# Variants of a minibinder against an ArsR family regulator

The target was an ArsR family transcriptional regulator from the Terrabacteria group.

Target sequence: MVSTGGHEDRLFAALANGTRREVLRLLREGGPQPVQALAAHFDMRRPSLSEHLRVLREAGLVSGERTGRQRIYRLEAFRLAEVREWLGPYERLWPERTCRSTCERTSDSPE

Starting binder sequence: HDSMEEALMIMYNLGGRAEDAMDFMFFFAVLALLLTGKMKSKETMREVLEDFDSIIRKAEESSLSEEDKKMAVAALKALRKFLEEKLAAQ

The two are predicted to dock like this:
């Protein structure tokens, strides 16, 4: 069946590219930041990065606001929660991280 | 005859243990949608296929045990072949 497209398709299509996933990681770890700070992490021309940011913005995964002469990009955490909800049924399929093999090794970073 | 599902299961398990767990999980979510036919975009399939070499390299360079690395790389190569076949069939 051909998908009618909806924003689930747009959301997952935005996540298909490793550069776009790296942008999301940078915003998650470093918080809101200008495009110049993001660009420093990639070996690409600014129009190419701007296109990735447009795809992310159209998917609702980031927003961009002008602050003076800069555009500041920010992660939209609500949209990422939809990905986690989609993954929920699959999370029951993976083994419990057990302390015998995992807790001594992982030291499970408690929150 | 259900090796695609086994490969996906292996990668969900190992991806959750890798240093870059969130990146692996997003990659696998998109891949699973493409392989199960819930998402059919050729453009997205090509983007995912282009990313496989990077993902395999991350698995090889991860903090997983050598046994887990071999399992992850084998699963990733199988999944890439399945996606290549799916793209060619469209």
């Amino acid at each position: 069946m051909v998908s009618t497209g909806g924003h689930e398709d747009r959301l997952f299509a935005a996540l298909a590219n490793g550069t776009r996933r790296e942008v999301l990681r940078l915003l998650r770890e470093g918080g809101p930041q200008p495009v110049q700070a993001l660009a420093a992490h990639f070996d690409m021309r600014r129009p190419s990065l701007s296109e990735h940011l447009r795809v992310l913005r159209e998917a609702g995964l980031v927003s961009g606001e002008r602050t003076g002469r800069q555009r500041i990009y920010r992660l939209e955490a609500f949209r990422l929660a939809e990905v986690r909800e989609w993954l929920g049924p699959y999370e029951r399929l993976w083994p419990e991280r057990t302390c015998r093999s995992t807790c001594e090794r992982t030291s499970d970073s408690p929150e | 005859h259900d090796s695609m599902e086994e490969a996906l299961m292996i990668m969900y398990n190992l991806g959750g243990r890798a240093e870059d767990a969130m990146d692996f999980m997003f990659f696998f979510a998109v891949l699973a949608l493409l392989l199960t036919g819930k998402m059919k975009s050729k453009e997205t399939m090509r983007e995912v296929l282009e990313d496989f070499d990077s993902i395999i390299r991350k698995a090889e360079e991860s903090s997983l045990s050598e046994e887990d690395k071999k399992m992850a790389v084998a699963a990733l190569k199988a999944l890439r072949k399945f996606l290549e076949e799916k793209l060619a069939a469209q």

All structures and outcomes described here were predicted computationally, and none was tested by experiment.

1. The first candidate made two edits to the starting design, which served as the reference: N to R at position 13 in helix 1, and D to F at position 51 in helix 3. N13 had only grazed the target's W94, while D51 had formed a salt bridge with the target's R21. Predicted binding was greatly reduced, and the binder could not be placed reliably. Trading a charge partner for a bulky ring was a plausible cause, but this candidate could not separate the two edits.

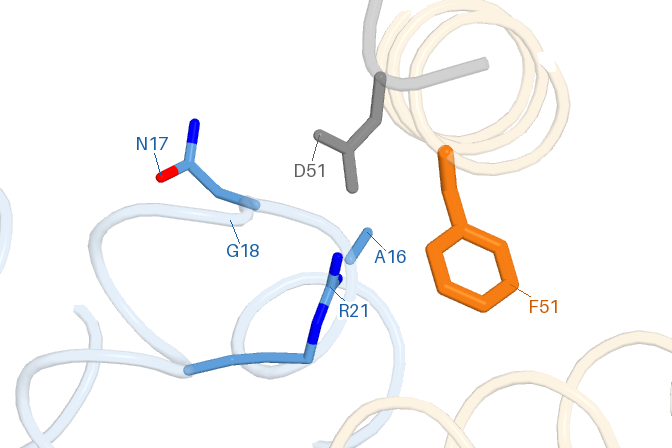
The D to F edit at position 51 near target A16, N17, G18 and R21, with the old side chain in gray, the new one in orange and target residues in blue. The close-ups each come from a single predicted structure, whose polar contacts are dashed; some don't hold up in repeat predictions, and the text doesn't count them.

2. Next came G to I at position 16 in helix 1, together with A to R at position 29 in helix 2. G16 had been just within reach of target R97, whereas A29 had nestled against target F12, W86 and L87. The pair ranked far worse than the reference. No dependable complex emerged. A long, charged arginine probably fitted poorly among those hydrophobic side chains, although the isoleucine may have contributed.

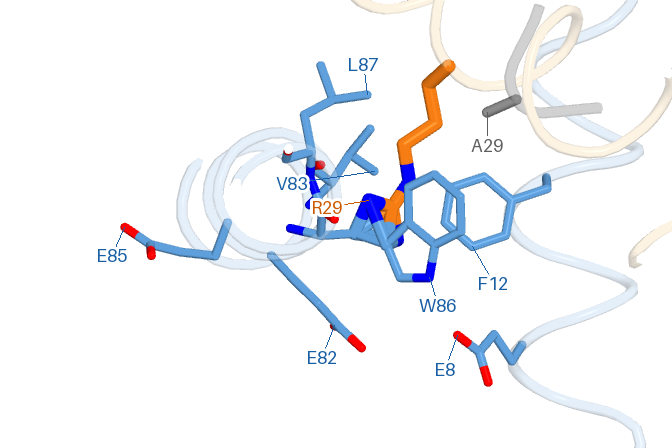
The A to R edit at position 29, with target residues including F12, V83, W86 and L87.

3. Two neighbours in helix 2 changed together, F to Y at position 26 and F to I at position 27. F26 had rested on the target's L15, L80 and V83, and F27 had lain against its R21. The result was a large predicted loss, with the binding mode left uncertain. A hydroxyl in a greasy patch could have been costly, as could removing the ring beside R21.

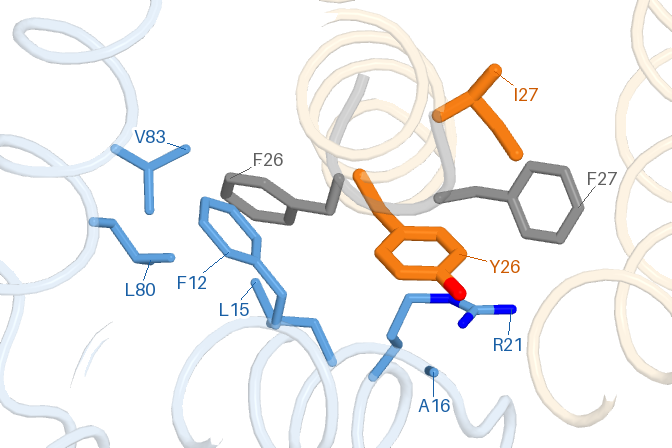
The edits F to Y at position 26 and F to I at position 27, with target residues including L15, R21, L80 and V83.

4. This candidate combined N to S at position 13 with D to P at position 23 in helix 2. N13 had made only glancing contact with target W94, and D23 had formed a salt bridge with target R21. Predicted binding fell sharply, and there was no trustworthy arrangement to inspect. Proline seemed the likelier culprit, since it removes the charge and can disturb a helix, but neither edit was tested alone.

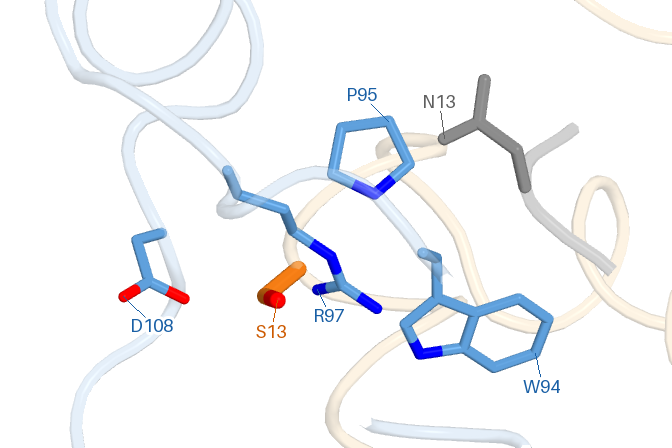
The N to S edit at position 13, with the variant overlaid on the reference pose near target W94, P95 and R97.

5. The edit V to M at position 48 lengthened a helix 3 side chain that had touched the target's A16. Predicted binding was essentially unchanged, so the reference stayed. M48 kept the contact with A16, and elsewhere binder A32 met target Y90. The site apparently accepted a flexible hydrophobic residue without rewarding its extra length.

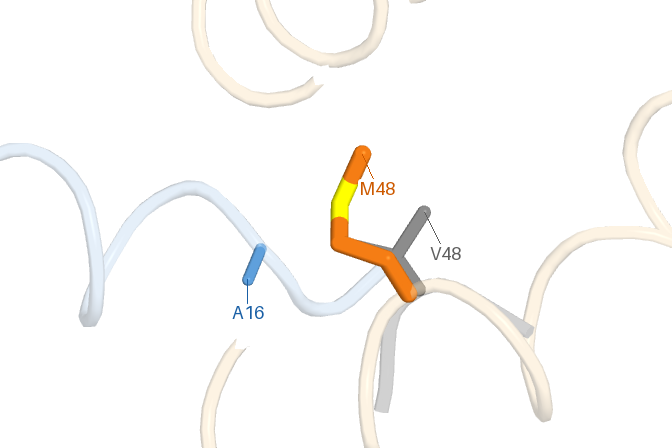
The V to M edit at position 48 beside target A16.

6. D to R at position 23 reversed the charge of a helix 2 residue that had paired with target R21. This was predicted to weaken binding severely. The complex was too uncertain to yield contacts, but the likely explanation was that an attraction had become a repulsion between two arginines.

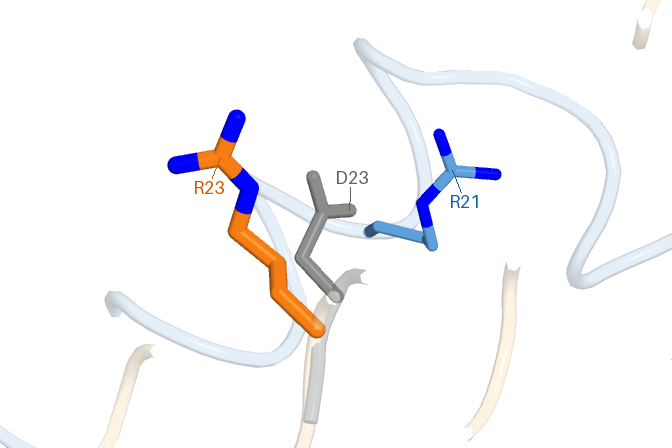
The D to R edit at position 23 beside target R21.

7. In helix 3, V to Y at position 48 put an aromatic ring where valine had met the target's A16. The candidate ranked far below the reference and had no well-defined placement. Since methionine had been tolerated, the trouble probably lay in tyrosine's rigid bulk or its hydroxyl. An alanine lets a partner approach closely, which may have left little room for a ring.

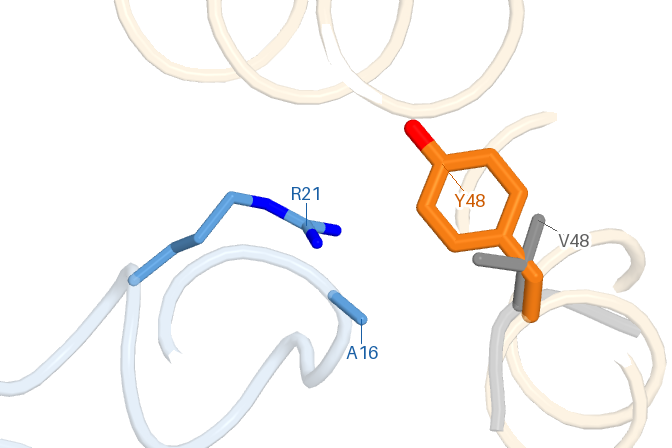
The V to Y edit at position 48, with the variant superimposed on the reference pose near target A16 and R21.

8. D to W at position 51 replaced the helix 3 aspartate that had formed a salt bridge with target R21. A large predicted loss followed, and the new contacts could not be assigned. Both candidates with an aromatic residue here had now fared badly, suggesting that a large ring was unsuited to this polar site.

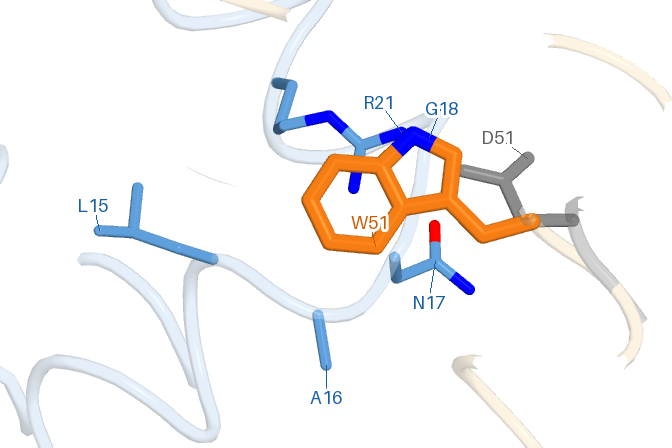
The D to W edit at position 51, with the variant overlaid on the reference pose near target residues including N17, G18 and R21.

9. F to R at position 26 exchanged the helix 2 ring that had contacted target L15, L80 and V83 for a charged side chain. Predicted binding was much reduced, with no credible docking geometry. Those hydrophobic residues offered nothing to offset a buried charge, and the nearby target R21 may have added repulsion.

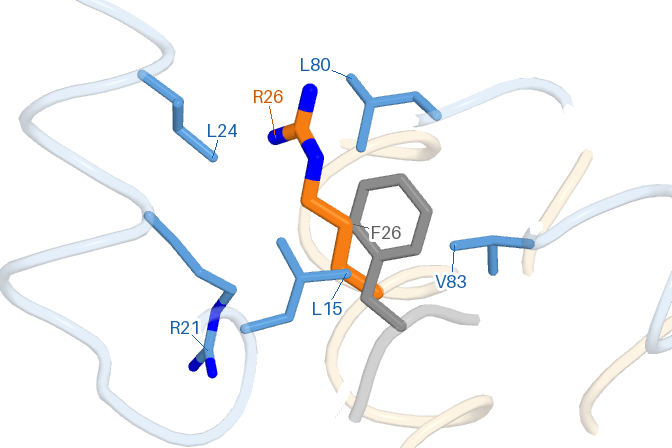
The F to R edit at position 26 among target L15, R21, L24, L80 and V83.

10. Farther along helix 2, L to R at position 33 replaced a leucine that had leaned on the target's F12 and W86. Predicted binding improved, and this candidate became the reference. R33 kept both aromatic contacts and added salt bridges to target E8 and D9. Its aliphatic stem seemed to do the leucine's job while its tip reached the acids. Elsewhere, binder Y12 gained contact with target E91, and binder F28 with target L87.

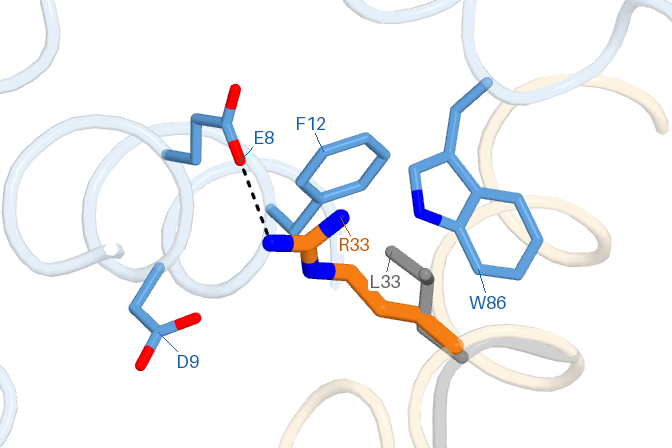
The L to R edit at position 33 with target E8, D9, F12 and W86.

11. On that background, G to R at position 16 added a long side chain in helix 1, where glycine had made no consistent target contact. The candidate ranked better and was carried forward as the reference. R16 had no persistent partner in this model either, and binder M25 lost its contact with target L87, so the contacts did not explain the gain. Replacing glycine may have steadied the helix.

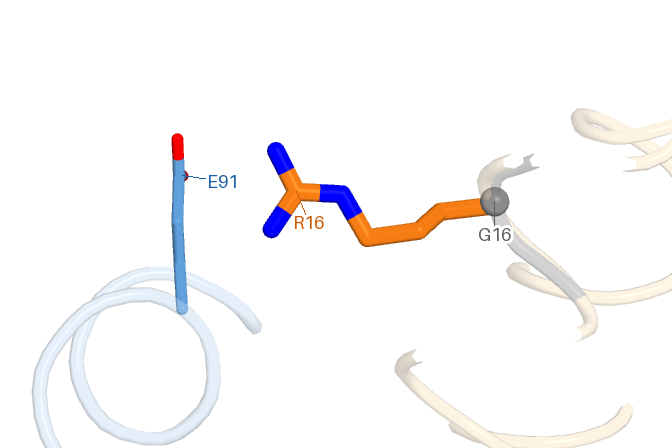
The G to R edit at position 16 near target E91, with the previous binder superimposed on the new pose.

12. N to R at position 13 was then tried alone, at the helix 1 site that had brushed target W94. Predicted binding stayed about level, and the edit was not kept. R13 formed a hydrogen bond to the backbone of target P95, binder L8 met target W94, and binder Y12 gained a hydrogen bond to target E91, all without evident benefit. This pointed toward the phenylalanine at position 51 as the problem in the first candidate, although the backgrounds differed.

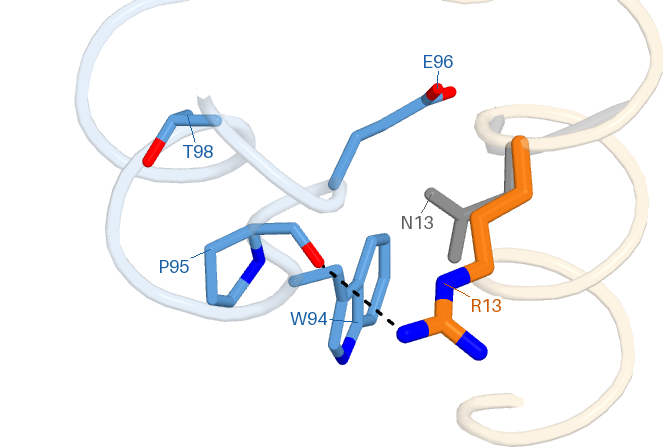
The N to R edit at position 13 alongside target W94, P95, E96 and T98.

13. R to Y at position 33 replaced the arginine that had paired with target E8 and D9 while lying against F12 and W86. The two versions ranked about the same, and arginine was retained. Y33 touched all four residues and formed hydrogen bonds to both acids, so a neutral polar tip could apparently stand in for a charge. Binder E47 also gained contact with target A16, while binder A29 lost contact with W86.

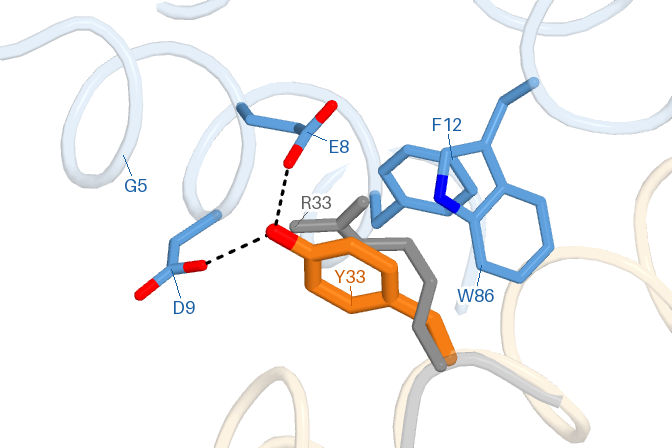
The R to Y edit at position 33 with target G5, E8, D9, F12 and W86.

14. A to Q at position 32 enlarged a helix 2 residue that had sat against the target's W86 and Y90. The edit was predicted to weaken binding and was dropped. Q32 made no lasting contact with the target. A methyl group probably fitted neatly against the two rings, whereas the longer, polar glutamine could not use the same space.

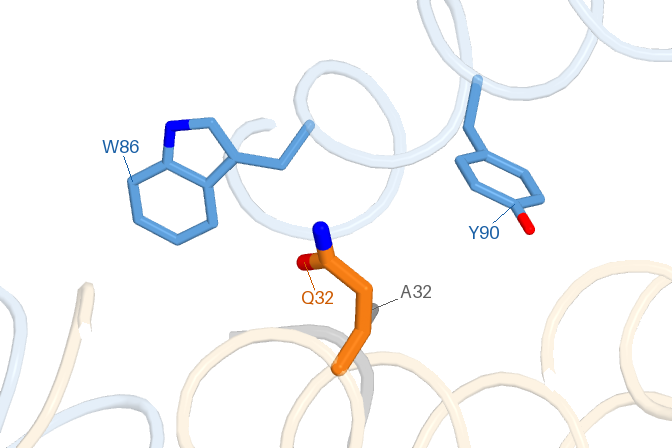
The A to Q edit at position 32 beside target W86 and Y90.

15. This candidate paired F to L at position 26 with D to N at position 51. F26 had contacted target L15, L80 and V83, while D51 had made a hydrogen bond to the backbone of target G18 and a salt bridge with R21. Together they gave a predicted gain and a new reference. L26 touched L15 and R21, and N51 kept the G18 bond and met target N17, without the salt bridge. Binder M22 and E47 picked up target L24 and A16, respectively, while binder V30 lost A16. The smaller leucine may have let the helices settle differently, but neither edit could be credited alone.

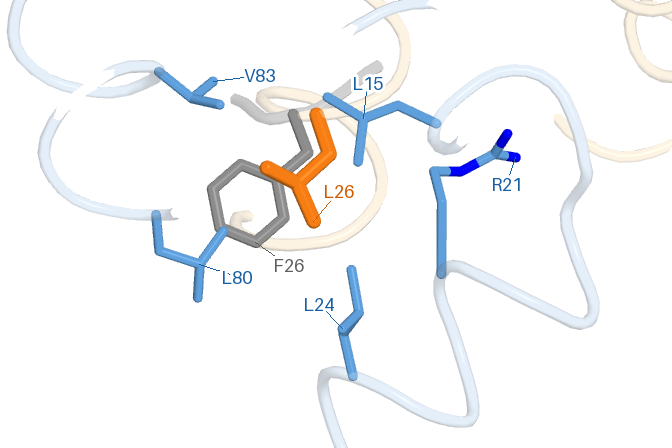
The F to L edit at position 26 among target L15, R21, L24, L80 and V83.

16. T to I at position 44 altered a helix 3 residue that had rested against the target's A13. Predicted binding dropped steeply. I44 still touched A13, but binder M39 no longer did, and binder V30 lost target F12 while regaining A16. The larger side chain may have displaced its neighbours, or the threonine hydroxyl may have mattered, though these modest shifts did not fully explain so large a loss.

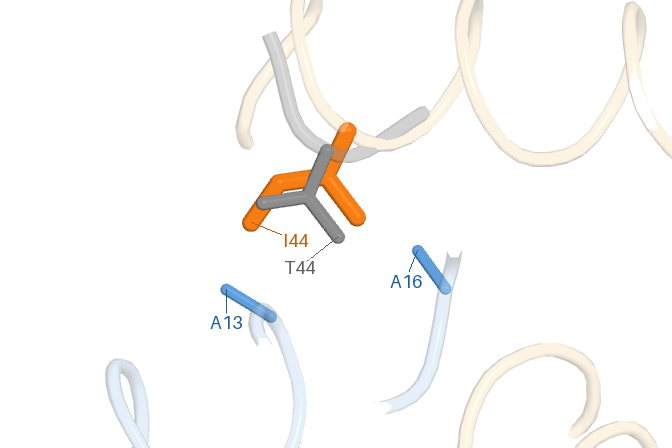
The T to I edit at position 44 beside target A13 and A16.

17. R to V at position 33 shortened the side chain that, in the current reference, had formed a salt bridge with target E8 and contacted F12 and W86. The candidate ranked worse. V33 still met both rings but lost the acid, and binder A29 lost F12 as binder V30 regained target A16. Like leucine, valine lacked the polar tip shared by arginine and tyrosine, which probably accounted for the difference.

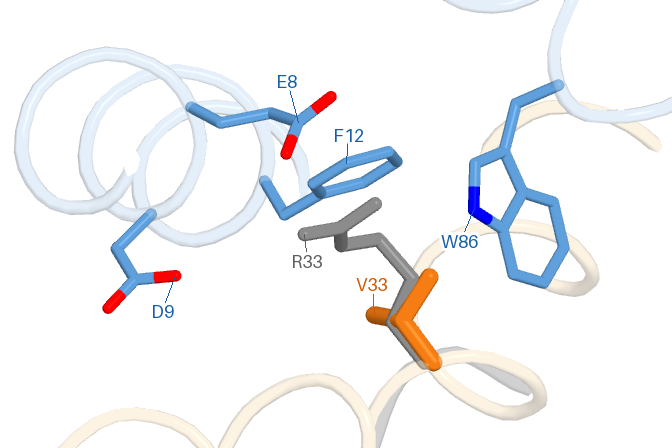
The R to V edit at position 33 with target E8, D9, F12 and W86.

18. E to D at position 47 removed one methylene from a helix 3 acid. E47 had touched target A16 and N17, with a hydrogen bond to N17 and a salt bridge to R20. Predicted binding was reduced, and the reference stood. D47 only skimmed A16 and R20, suggesting that the charge needed glutamate's length to reach its partners.

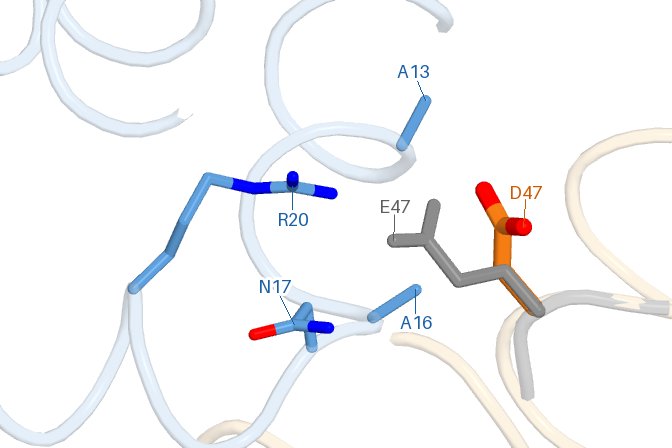
The E to D edit at position 47 with target A13, A16, N17 and R20.

The best design overall was candidate 15, which ranked far better than the start and had a confidently predicted interface. It carried G to R at position 16, F to L at position 26, L to R at position 33 and D to N at position 51. In the final model, binder R16 formed a salt bridge with target E91, a possible benefit that had not appeared consistently when the edit was first assessed.

Final binder sequence: HDSMEEALMIMYNLGRRAEDAMDFMLFFAVLARLLTGKMKSKETMREVLENFDSIIRKAEESSLSEEDKKMAVAALKALRKFLEEKLAAQ

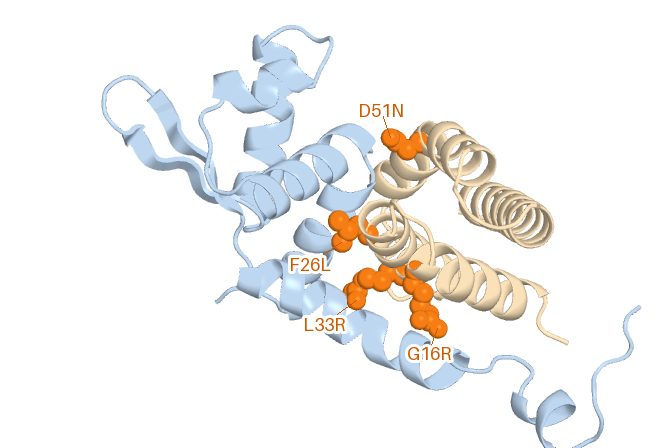
The whole final complex, with the target in pale blue, the binder in pale orange and the side chains that differ from the start as orange spheres.

Taken together, the predictions favored a binder whose helix 2 laid compact hydrophobic side chains against the target's F12, L15, W86 and L87. Alanine suited binder positions 29 and 32, alongside V30 and F28, and position 26 did best as leucine, tested only together with asparagine at 51. Position 33 favored arginine or tyrosine, each able to cover the target's aromatic rings and reach its neighbouring acids. Helix 1 contributed M9 and Y12 against target W94, and arginine ranked above glycine at position 16.

Around that core, the predictions favored aspartate at binder position 23 for target R21, glutamate at 47 for target N17 and R20, and a small polar residue at 51 for the backbone of target G18. Threonine at 44 and valine or methionine at 48 suited the close approach to target A13 and A16. The choices to avoid were arginine at 23, 26 and probably 29, large rings at 48 or 51, glutamine at 32, isoleucine at 44, and side chains at 33 or 47 that could not engage their polar partners.